The target is small ribosomal subunit protein uS8 from Wolbachia pipientis subsp. Culex pipiens.

Target sequence: MSLSDGIGDFLTRIRNAQLAMHRETRVLFSKVNSSILKILKEEGYILNYEKQESDSIPSLVVQLKYYDKSPVINDIARVSKPGCRYYSKCKDISKAYNGLGIFIISTPKGVMTDYNARRLKVGGEVLCRVF

Starting binder: GLSREERRQQEIKRLRNIIAGLGAQVEAIRQQIADLEAEGAELHAEEIALKRERVQFLLDEIARVERMLAAAEAQ

Here is the predicted structure of the unmutated complex.
Amino acid sequence: MSLSDGIGDFLTRIRNAQLAMHRETRVLFSKVNSSILKILKEEGYILNYEKQESDSIPSLVVQLKYYDKSPVINDIARVSKPGCRYYSKCKDISKAYNGLGIFIISTPKGVMTDYNARRLKVGGEVLCRVF
Amino acid sequence: GLSREERRQQEIKRLRNIIAGLGAQVEAIRQQIADLEAEGAELHAEEIALKRERVQFLLDEIARVERMLAAAEAQ
Repeated sequence: MSLSDGIGDFLTRIRNAQLAMHRETRVLFSKVNSSILKILKEEGYILNYEKQESDSIPSLVVQLKYYDKSPVINDIARVSKPGCRYYSKCKDISKAYNGLGIFIISTPKGVMTDYNARRLKVGGEVLCRVF
Repeated sequence: GLSREERRQQEIKRLRNIIAGLGAQVEAIRQQIADLEAEGAELHAEEIALKRERVQFLLDEIARVERMLAAAEAQ
């Protein structure tokens, strides 16, 4: 695990918290992590998130979402990694999980879903996938 | 290792989790459509149409996974 992979650490913490059926979890604050959480909330994968200004290190508190005692996020995984970046034109991204999920993409117009990237006709670095 | 019945129960749980996630996405996209319609359905007509297509795709997949779940439960 690389100290420079803050997205990877964030995704791992979410996965572990859902496996443990926790109602919430804390992740380190970063602008990109906050942008990913905004998308996860808008797409219905989490209930909410908020930045917590602690005395030492700012964090994001993520309120996890369950339906009939099942986690709403079935899988969440890093795509572009330090040392092995993955970039795609929006039209070249096939379907996340055969169309069942989303890719979250960092583009010149911001961090967005694969279908918003297609609508805006932008490509970018594919950060993660969610199902 | 896992018995045959334990593998069956794990598959049932996996399928239920998939249905739950797809359902949450459908509800979120329906809310996005409602918000766009409130801003102006004609102004956002193309985006609304794309989102409705995605909702229908997800509903079809829910139905497919529900059939897989019913088959697994019947074993």

Every structure and binding outcome here comes from prediction, and nothing has been measured.

Q: In round 1, the binder takes tyrosine in place of Leu22 and phenylalanine in place of Glu47. How does it compare with its parent, the best design so far?

A: It scores below the parent. Leu22, on the binder's first helix, rests against target Leu100, and Glu47, on the second, forms a salt bridge with target Arg119. Phenylalanine cannot keep that charge pairing, but the variant has no reliable modelled position, so the cause is uncertain.

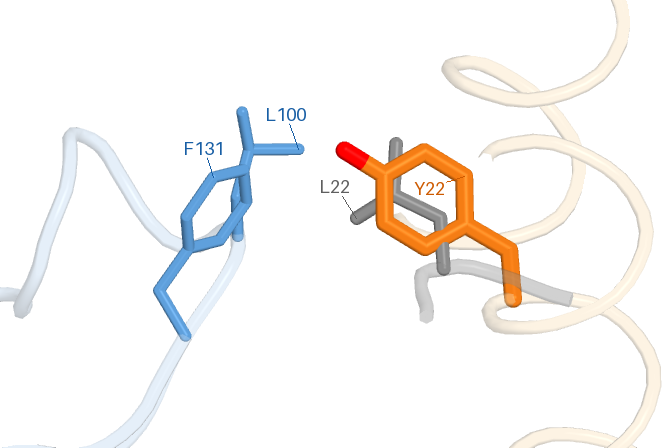
Tyrosine (orange, new) in place of Leu22 (gray, old), with target Leu100 and Phe131 (blue). These views use one predicted model apiece and draw its polar contacts as dashes; the discussion ignores those that don't recur across predictions.

Q: What about leucine in place of Gly21 and serine in place of Phe57?

A: The pair is predicted to impair binding. Binder Gly21 grazes target Val72 and Asn74, while Phe57 lies against target Gly99. Leucine may crowd one spot and serine vacate the other, though the variant cannot be placed with confidence.

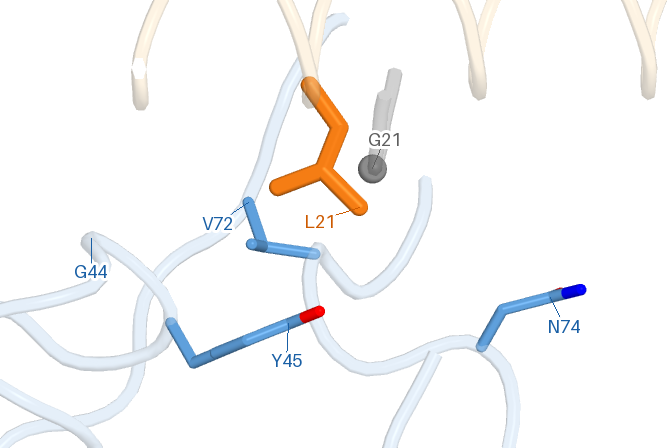
Leucine in place of Gly21, with target Gly44, Tyr45, Val72 and Asn74.

Q: Round 3 puts glycine in place of Glu47 and arginine in place of Lys51. What follows?

A: Predicted affinity decreases. Binder Lys51 only brushes target Tyr115, so likelier culprits are the lost bridge to target Arg119 and glycine's tendency to loosen helices. No dependable complex is available to check this.

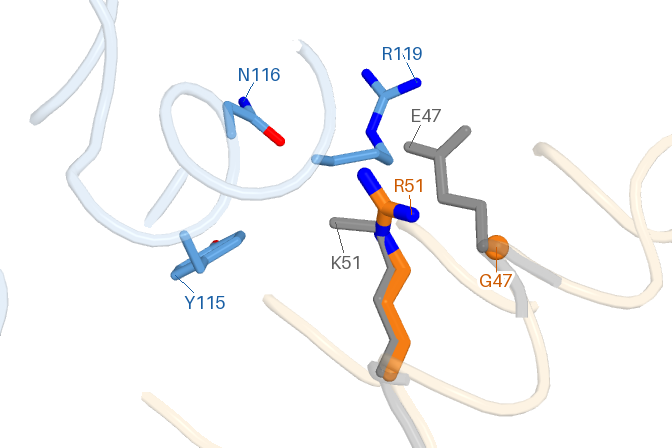
Glycine in place of Glu47 and arginine in place of Lys51, overlaid on the parent's pose, with target Tyr115, Asn116 and Arg119.

Q: How does the binder fare with tryptophan in place of Glu47 and isoleucine in place of Glu61?

A: It is less likely to bind, by the model. The bridge to target Arg119 is again removed, and binder Glu61, which touches target Leu100, gives way to a branched hydrocarbon. The new contacts are unresolved.

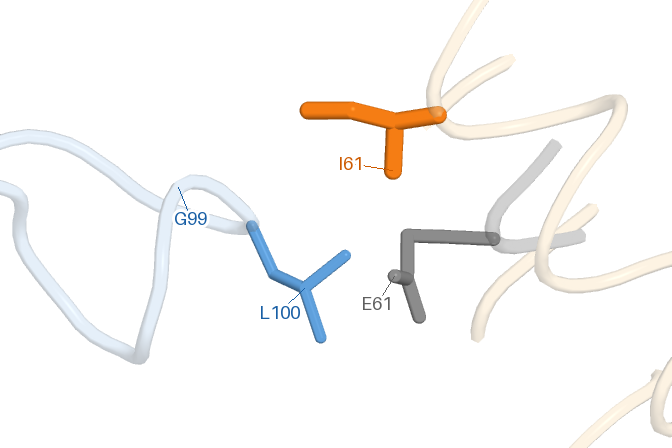
Isoleucine in place of Glu61, with target Gly99 and Leu100.

Q: Suppose isoleucine in place of Glu61 comes instead with tyrosine in place of Ala20. What then?

A: This too is predicted to be harmful. Binder Ala20 sits against target Tyr67, where a ring may be too bulky. However, the binding geometry is uncertain, and isoleucine could contribute in both rounds.

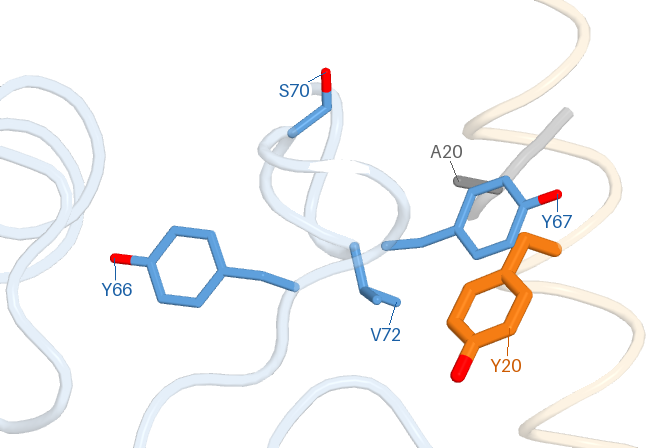
Tyrosine in place of Ala20, with target Tyr66, Tyr67, Ser70 and Val72.

Q: What comes of valine in place of Arg14 and leucine in place of Lys51?

A: The variant scores below the parent. The old side chains only skim target Asn74 and Tyr115, respectively, and the new ones cannot be located reliably, so contacts do not explain this result.

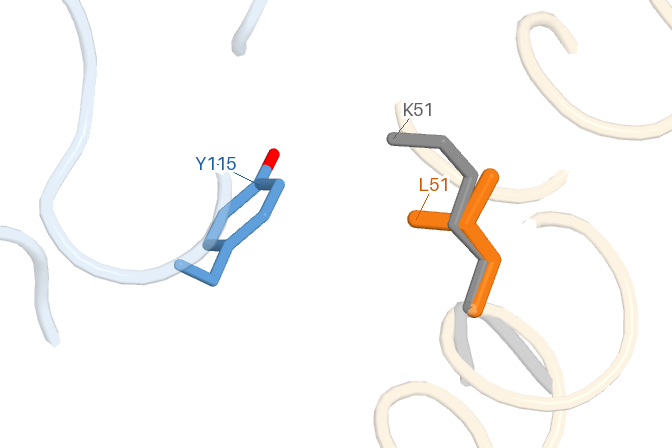
Leucine in place of Lys51, overlaid on the parent's pose, with target Tyr115.

Q: Round 7 has aspartate in place of Gln25 and methionine in place of Arg54. What is the effect?

A: Predicted affinity decreases. Binder Gln25 hydrogen-bonds to target Tyr45 and the Leu100 backbone, and binder Arg54 to the backbone of target Gly99 and Gly101. Neither new side chain normally donates hydrogen bonds, which may be why no convincing complex emerges.

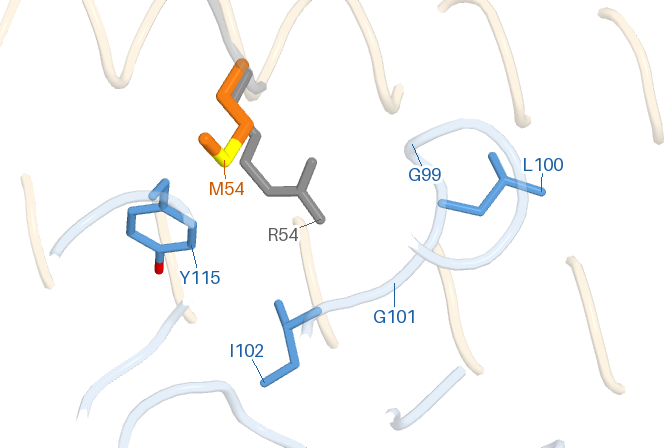
Methionine in place of Arg54, overlaid on the parent's pose, with target Gly99, Gly101 and Tyr115.

Q: And alanine in place of Arg14, with glutamate in place of Arg54?

A: These edits are predicted to impair binding. The variant's placement is unclear, but glutamate reverses the charge at binder position 54 and presumably cannot take over arginine's bonds to the target backbone.

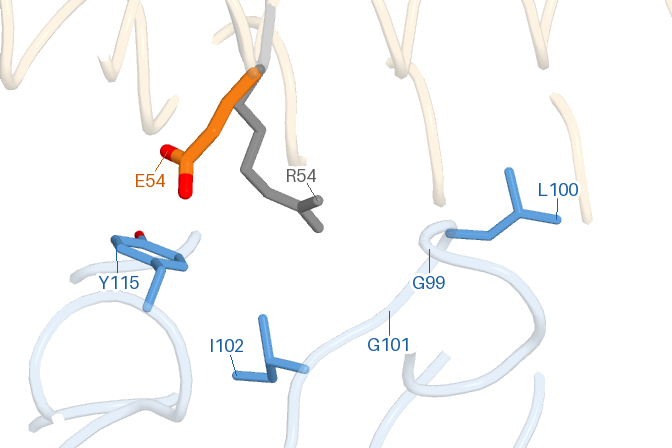
Glutamate in place of Arg54, overlaid on the parent's pose, with target Gly99, Gly101 and Tyr115.

Q: What happens with glutamate in place of Arg14 and tyrosine in place of Arg54?

A: Binding is less likely, by the model, so the starting design remains the parent. A rigid ring probably substitutes poorly for arginine's flexible reach toward target Gly99 and Gly101, although the new geometry is too uncertain to say.

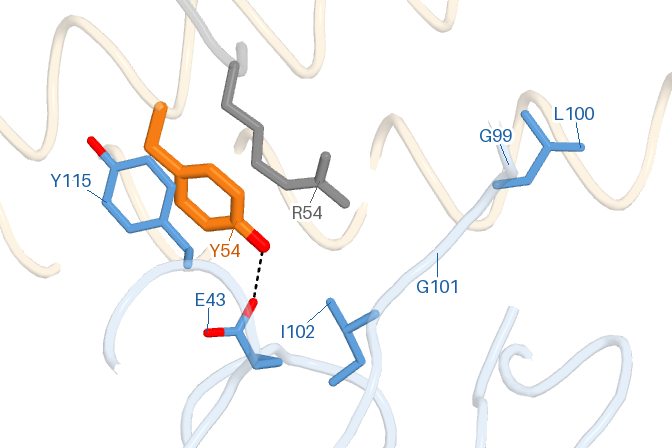
Tyrosine in place of Arg54, with target Glu43, Gly99, Gly101 and Tyr115.

Q: Round 10 puts glycine in place of Ala20 and lysine in place of Leu22. How does it compare?

A: Predicted affinity increases greatly, and both edits carry forward. Binder Gly20 eases away from target Tyr67, while Lys22 keeps the contact with target Leu100 and adds a hydrogen bond to its backbone, as a long carbon chain with a polar tip can.

The binder also shifts. Its Gln25 trades the hydrogen bond to target Tyr45 for one to the Glu43 backbone and meets target Gly44. Its Ala24 leaves target Val72 for a backbone hydrogen bond with target Lys65, and its Phe57 leaves target Gly99. This reseating may underlie the gain, but neither edit can be credited alone.

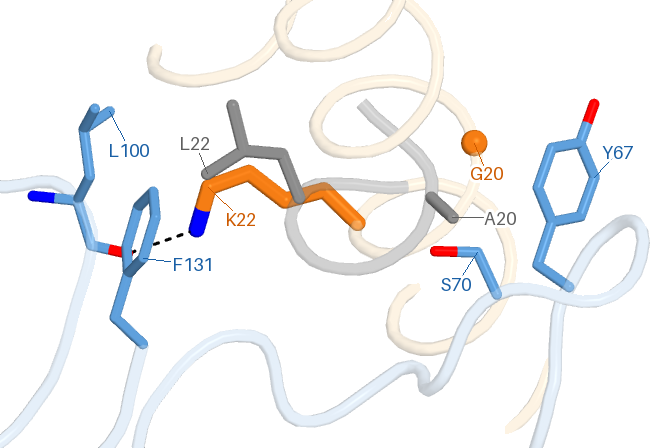
Lysine in place of Leu22 and glycine in place of Ala20, with target Tyr67, Ser70, Leu100 and Phe131.

Q: What do leucine in place of Gly21 and asparagine in place of Ile29 do?

A: They are predicted to be very harmful. Binder Leu21 presses on target Gly44 and Tyr45, while Asn29 loses isoleucine's faint contact with target Glu42 and Glu43. The binder moves, breaking its new hydrogen bonds to target Leu100 and Lys65. Leucine may act as a wedge.

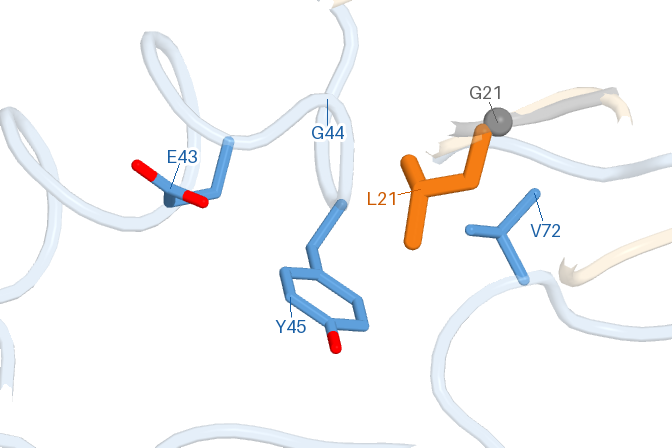
Leucine in place of Gly21, with the parent overlaid on the new pose, beside target Gly44, Tyr45 and Val72.

Q: How about tryptophan in place of Gly21 and asparagine in place of Arg54?

A: The variant scores far below the parent. Binder Trp21 spreads over target Gly44, Tyr45, Tyr67 and Val72, but the binder shifts and the same hydrogen bonds break. Binder Asn54 bonds to target Tyr115, giving up the salt bridge that Arg54 makes with target Glu43 in this parent. The added contacts apparently cannot repay those losses.

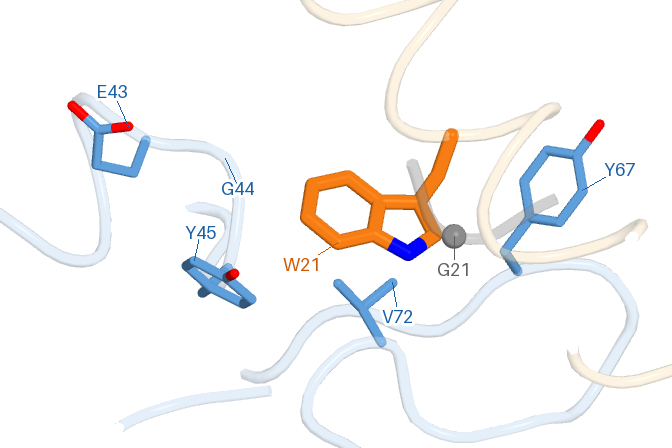
Tryptophan in place of Gly21, with target Gly44, Tyr45, Tyr67 and Val72.

Q: Round 13 brings threonine in place of Ser3 and methionine in place of Leu50. What is the result?

A: The edits are predicted to be harmless but bring no clear gain, so the parent stays. Binder position 3 lies in a loop without lasting target contact, and methionine leans on target Arg119 much as leucine does.

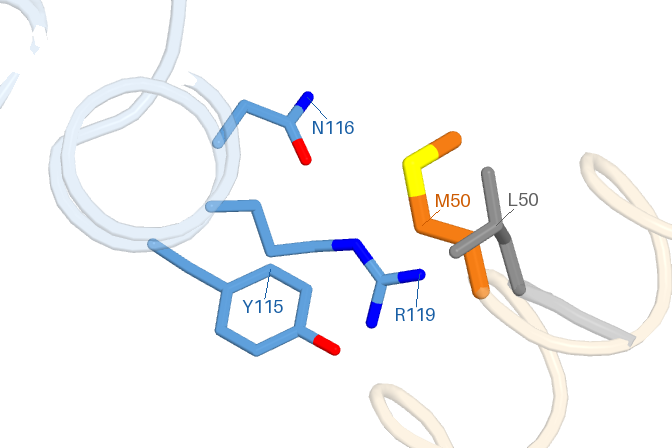
Methionine in place of Leu50, with target Tyr115, Asn116 and Arg119.

Q: What of tyrosine in place of Leu50 and histidine in place of Arg64?

A: The pair is predicted to improve binding, and this variant becomes the parent. Binder Tyr50 covers target Tyr115 and Asn116 as well as Arg119. Binder His64 stays against target Leu100 but lacks arginine's bond to the target's Asn98 backbone. Elsewhere, binder Lys22 loses its hydrogen bond and gains contact with target Phe131. The broad tyrosine ring plausibly drives the gain, though it is not tested alone.

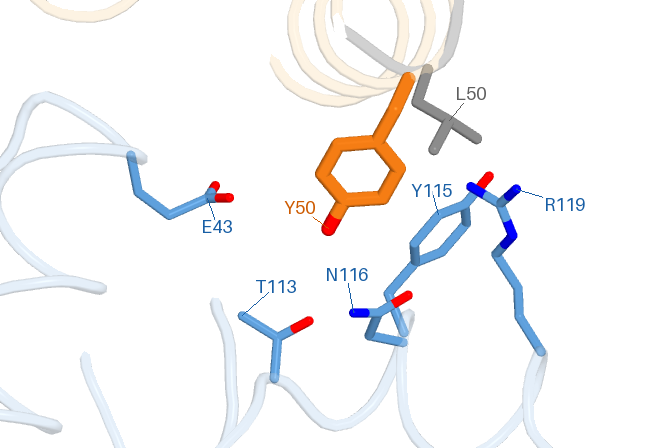
Tyrosine in place of Leu50, with target Thr113, Tyr115, Asn116 and Arg119.

Q: Where do lysine in place of Ile29 and histidine in place of Arg54 leave the design?

A: It is much less likely to bind, by the model. Binder Lys29 exchanges packing against target Glu43 for a bond to the Glu42 backbone. Binder His54 still reaches target Glu43 and Tyr115, but a hydrogen bond replaces the salt bridge. Histidine is mostly neutral, which suggests that arginine's charge matters.

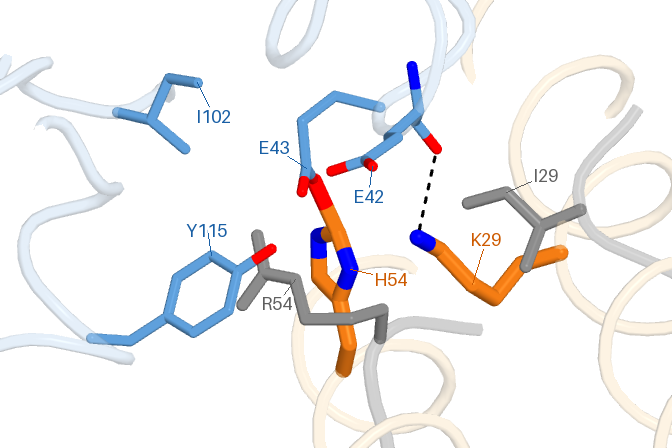
Histidine in place of Arg54 and lysine in place of Ile29, with target Glu42, Glu43 and Tyr115.

Q: Round 16 has phenylalanine in place of Gly20 and threonine in place of Tyr50. What happens?

A: Predicted affinity decreases sharply. Binder Phe20 gains contact with target Tyr67, but the short Thr50 hardly reaches target Tyr115, Asn116 and Arg119. Hydrogen bonds to target Lys41, Lys65 and Tyr115 also disappear. Lost coverage, added bulk or both could be responsible.

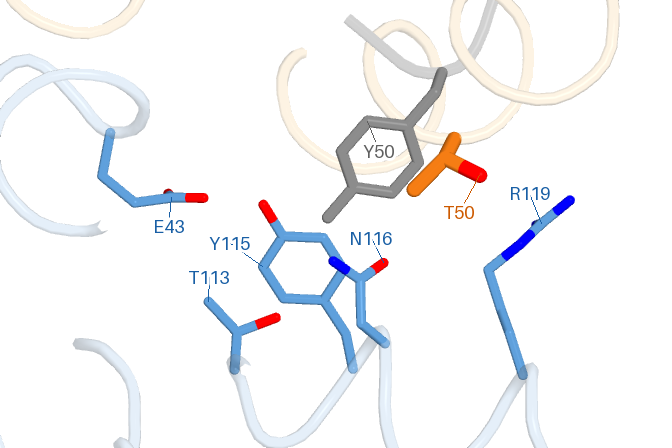
Threonine in place of Tyr50, with target Tyr115, Asn116 and Arg119.

Q: How do leucine in place of Ala24 and methionine in place of Phe57 fare?

A: They are predicted to be helpful, and both are kept. Binder Leu24 lies against target Lys65 and Tyr67, replacing a backbone hydrogen bond to Lys65. Binder Met57 meets target Tyr115, whereas phenylalanine touches target Gly101. Nonpolar packing against the two tyrosines may explain the gain.

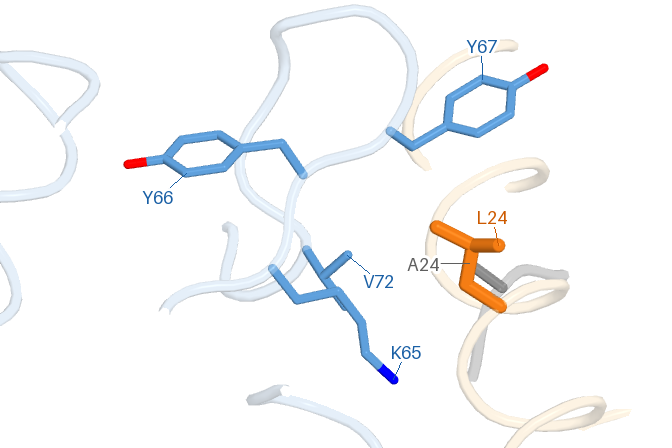
Leucine in place of Ala24, with target Lys65, Tyr66, Tyr67 and Val72.

Q: What follows from leucine in place of Gly21 and valine in place of Gln25?

A: The variant scores far below the parent. Binder Leu21 presses on target Tyr67 and Val72, while Leu24 loses target Lys65. Binder Val25 touches only target Tyr45, without glutamine's bond to the Glu43 backbone or its packing against Gly44 and Val72. Crowding and the lost polar anchor may both contribute.

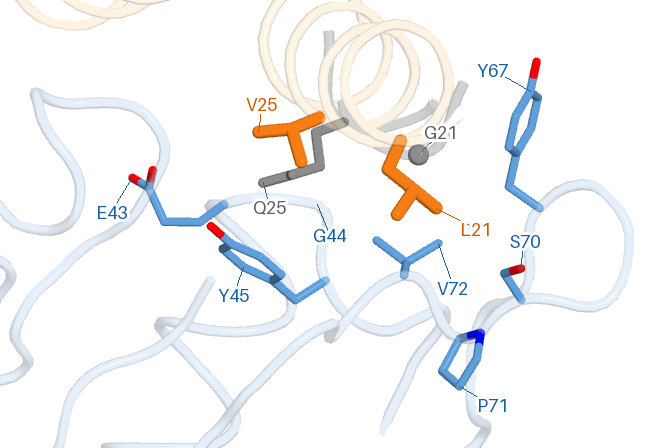
Valine in place of Gln25 and leucine in place of Gly21, with target Glu43, Tyr45, Tyr67 and Val72.

The best design overall comes from round 17 and scores far above the start, carrying Gly20, Lys22, Leu24, Tyr50, Met57 and His64.

Final binder: GLSREERRQQEIKRLRNIIGGKGLQVEAIRQQIADLEAEGAELHAEEIAYKRERVQMLLDEIAHVERMLAAAEAQ

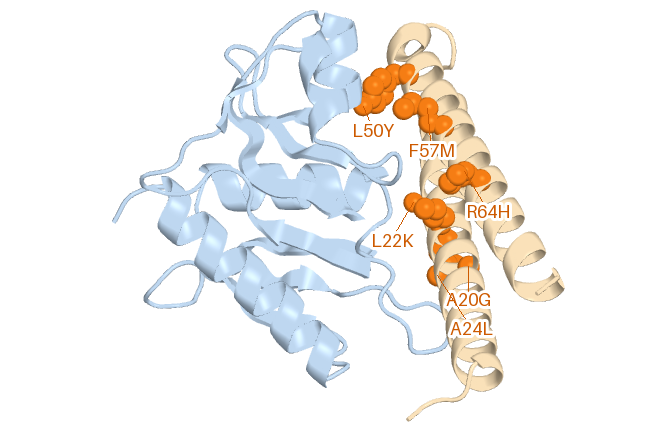
The final complex, with the target pale blue, the binder pale orange and side chains that differ from the start as orange spheres.

On the binder's first helix, the predictions favor glutamine at 25, bonding to the target's Glu43 backbone and nestling against its Gly44, Tyr45 and Val72. Around it they favor glycines at 20 and 21, lysine at 22 and a nonpolar side chain at 24 for target Lys65 and Tyr67. Binder Asn17, Ile18, Ile29 and Gln32 extend this face to target Ser70, Phe131, Glu43 and Glu42, respectively.

On the second helix, they favor a broad aromatic at 50 across target Tyr115, Asn116 and Arg119, with a hydroxyl for target Thr113. Glutamate at 53 pairs with target Arg119, arginine at 54 pairs with target Glu43, and both join methionine at 57 around target Tyr115. Binder Glu61 and Val65 cover target Leu100.

The predictions disfavor bulk at binder positions 20 and 21, a small side chain at 50, and replacing Gln25, Arg54 or, at least in the starting design, Glu47. Because the edits all come in pairs, each preference for a single position remains an inference.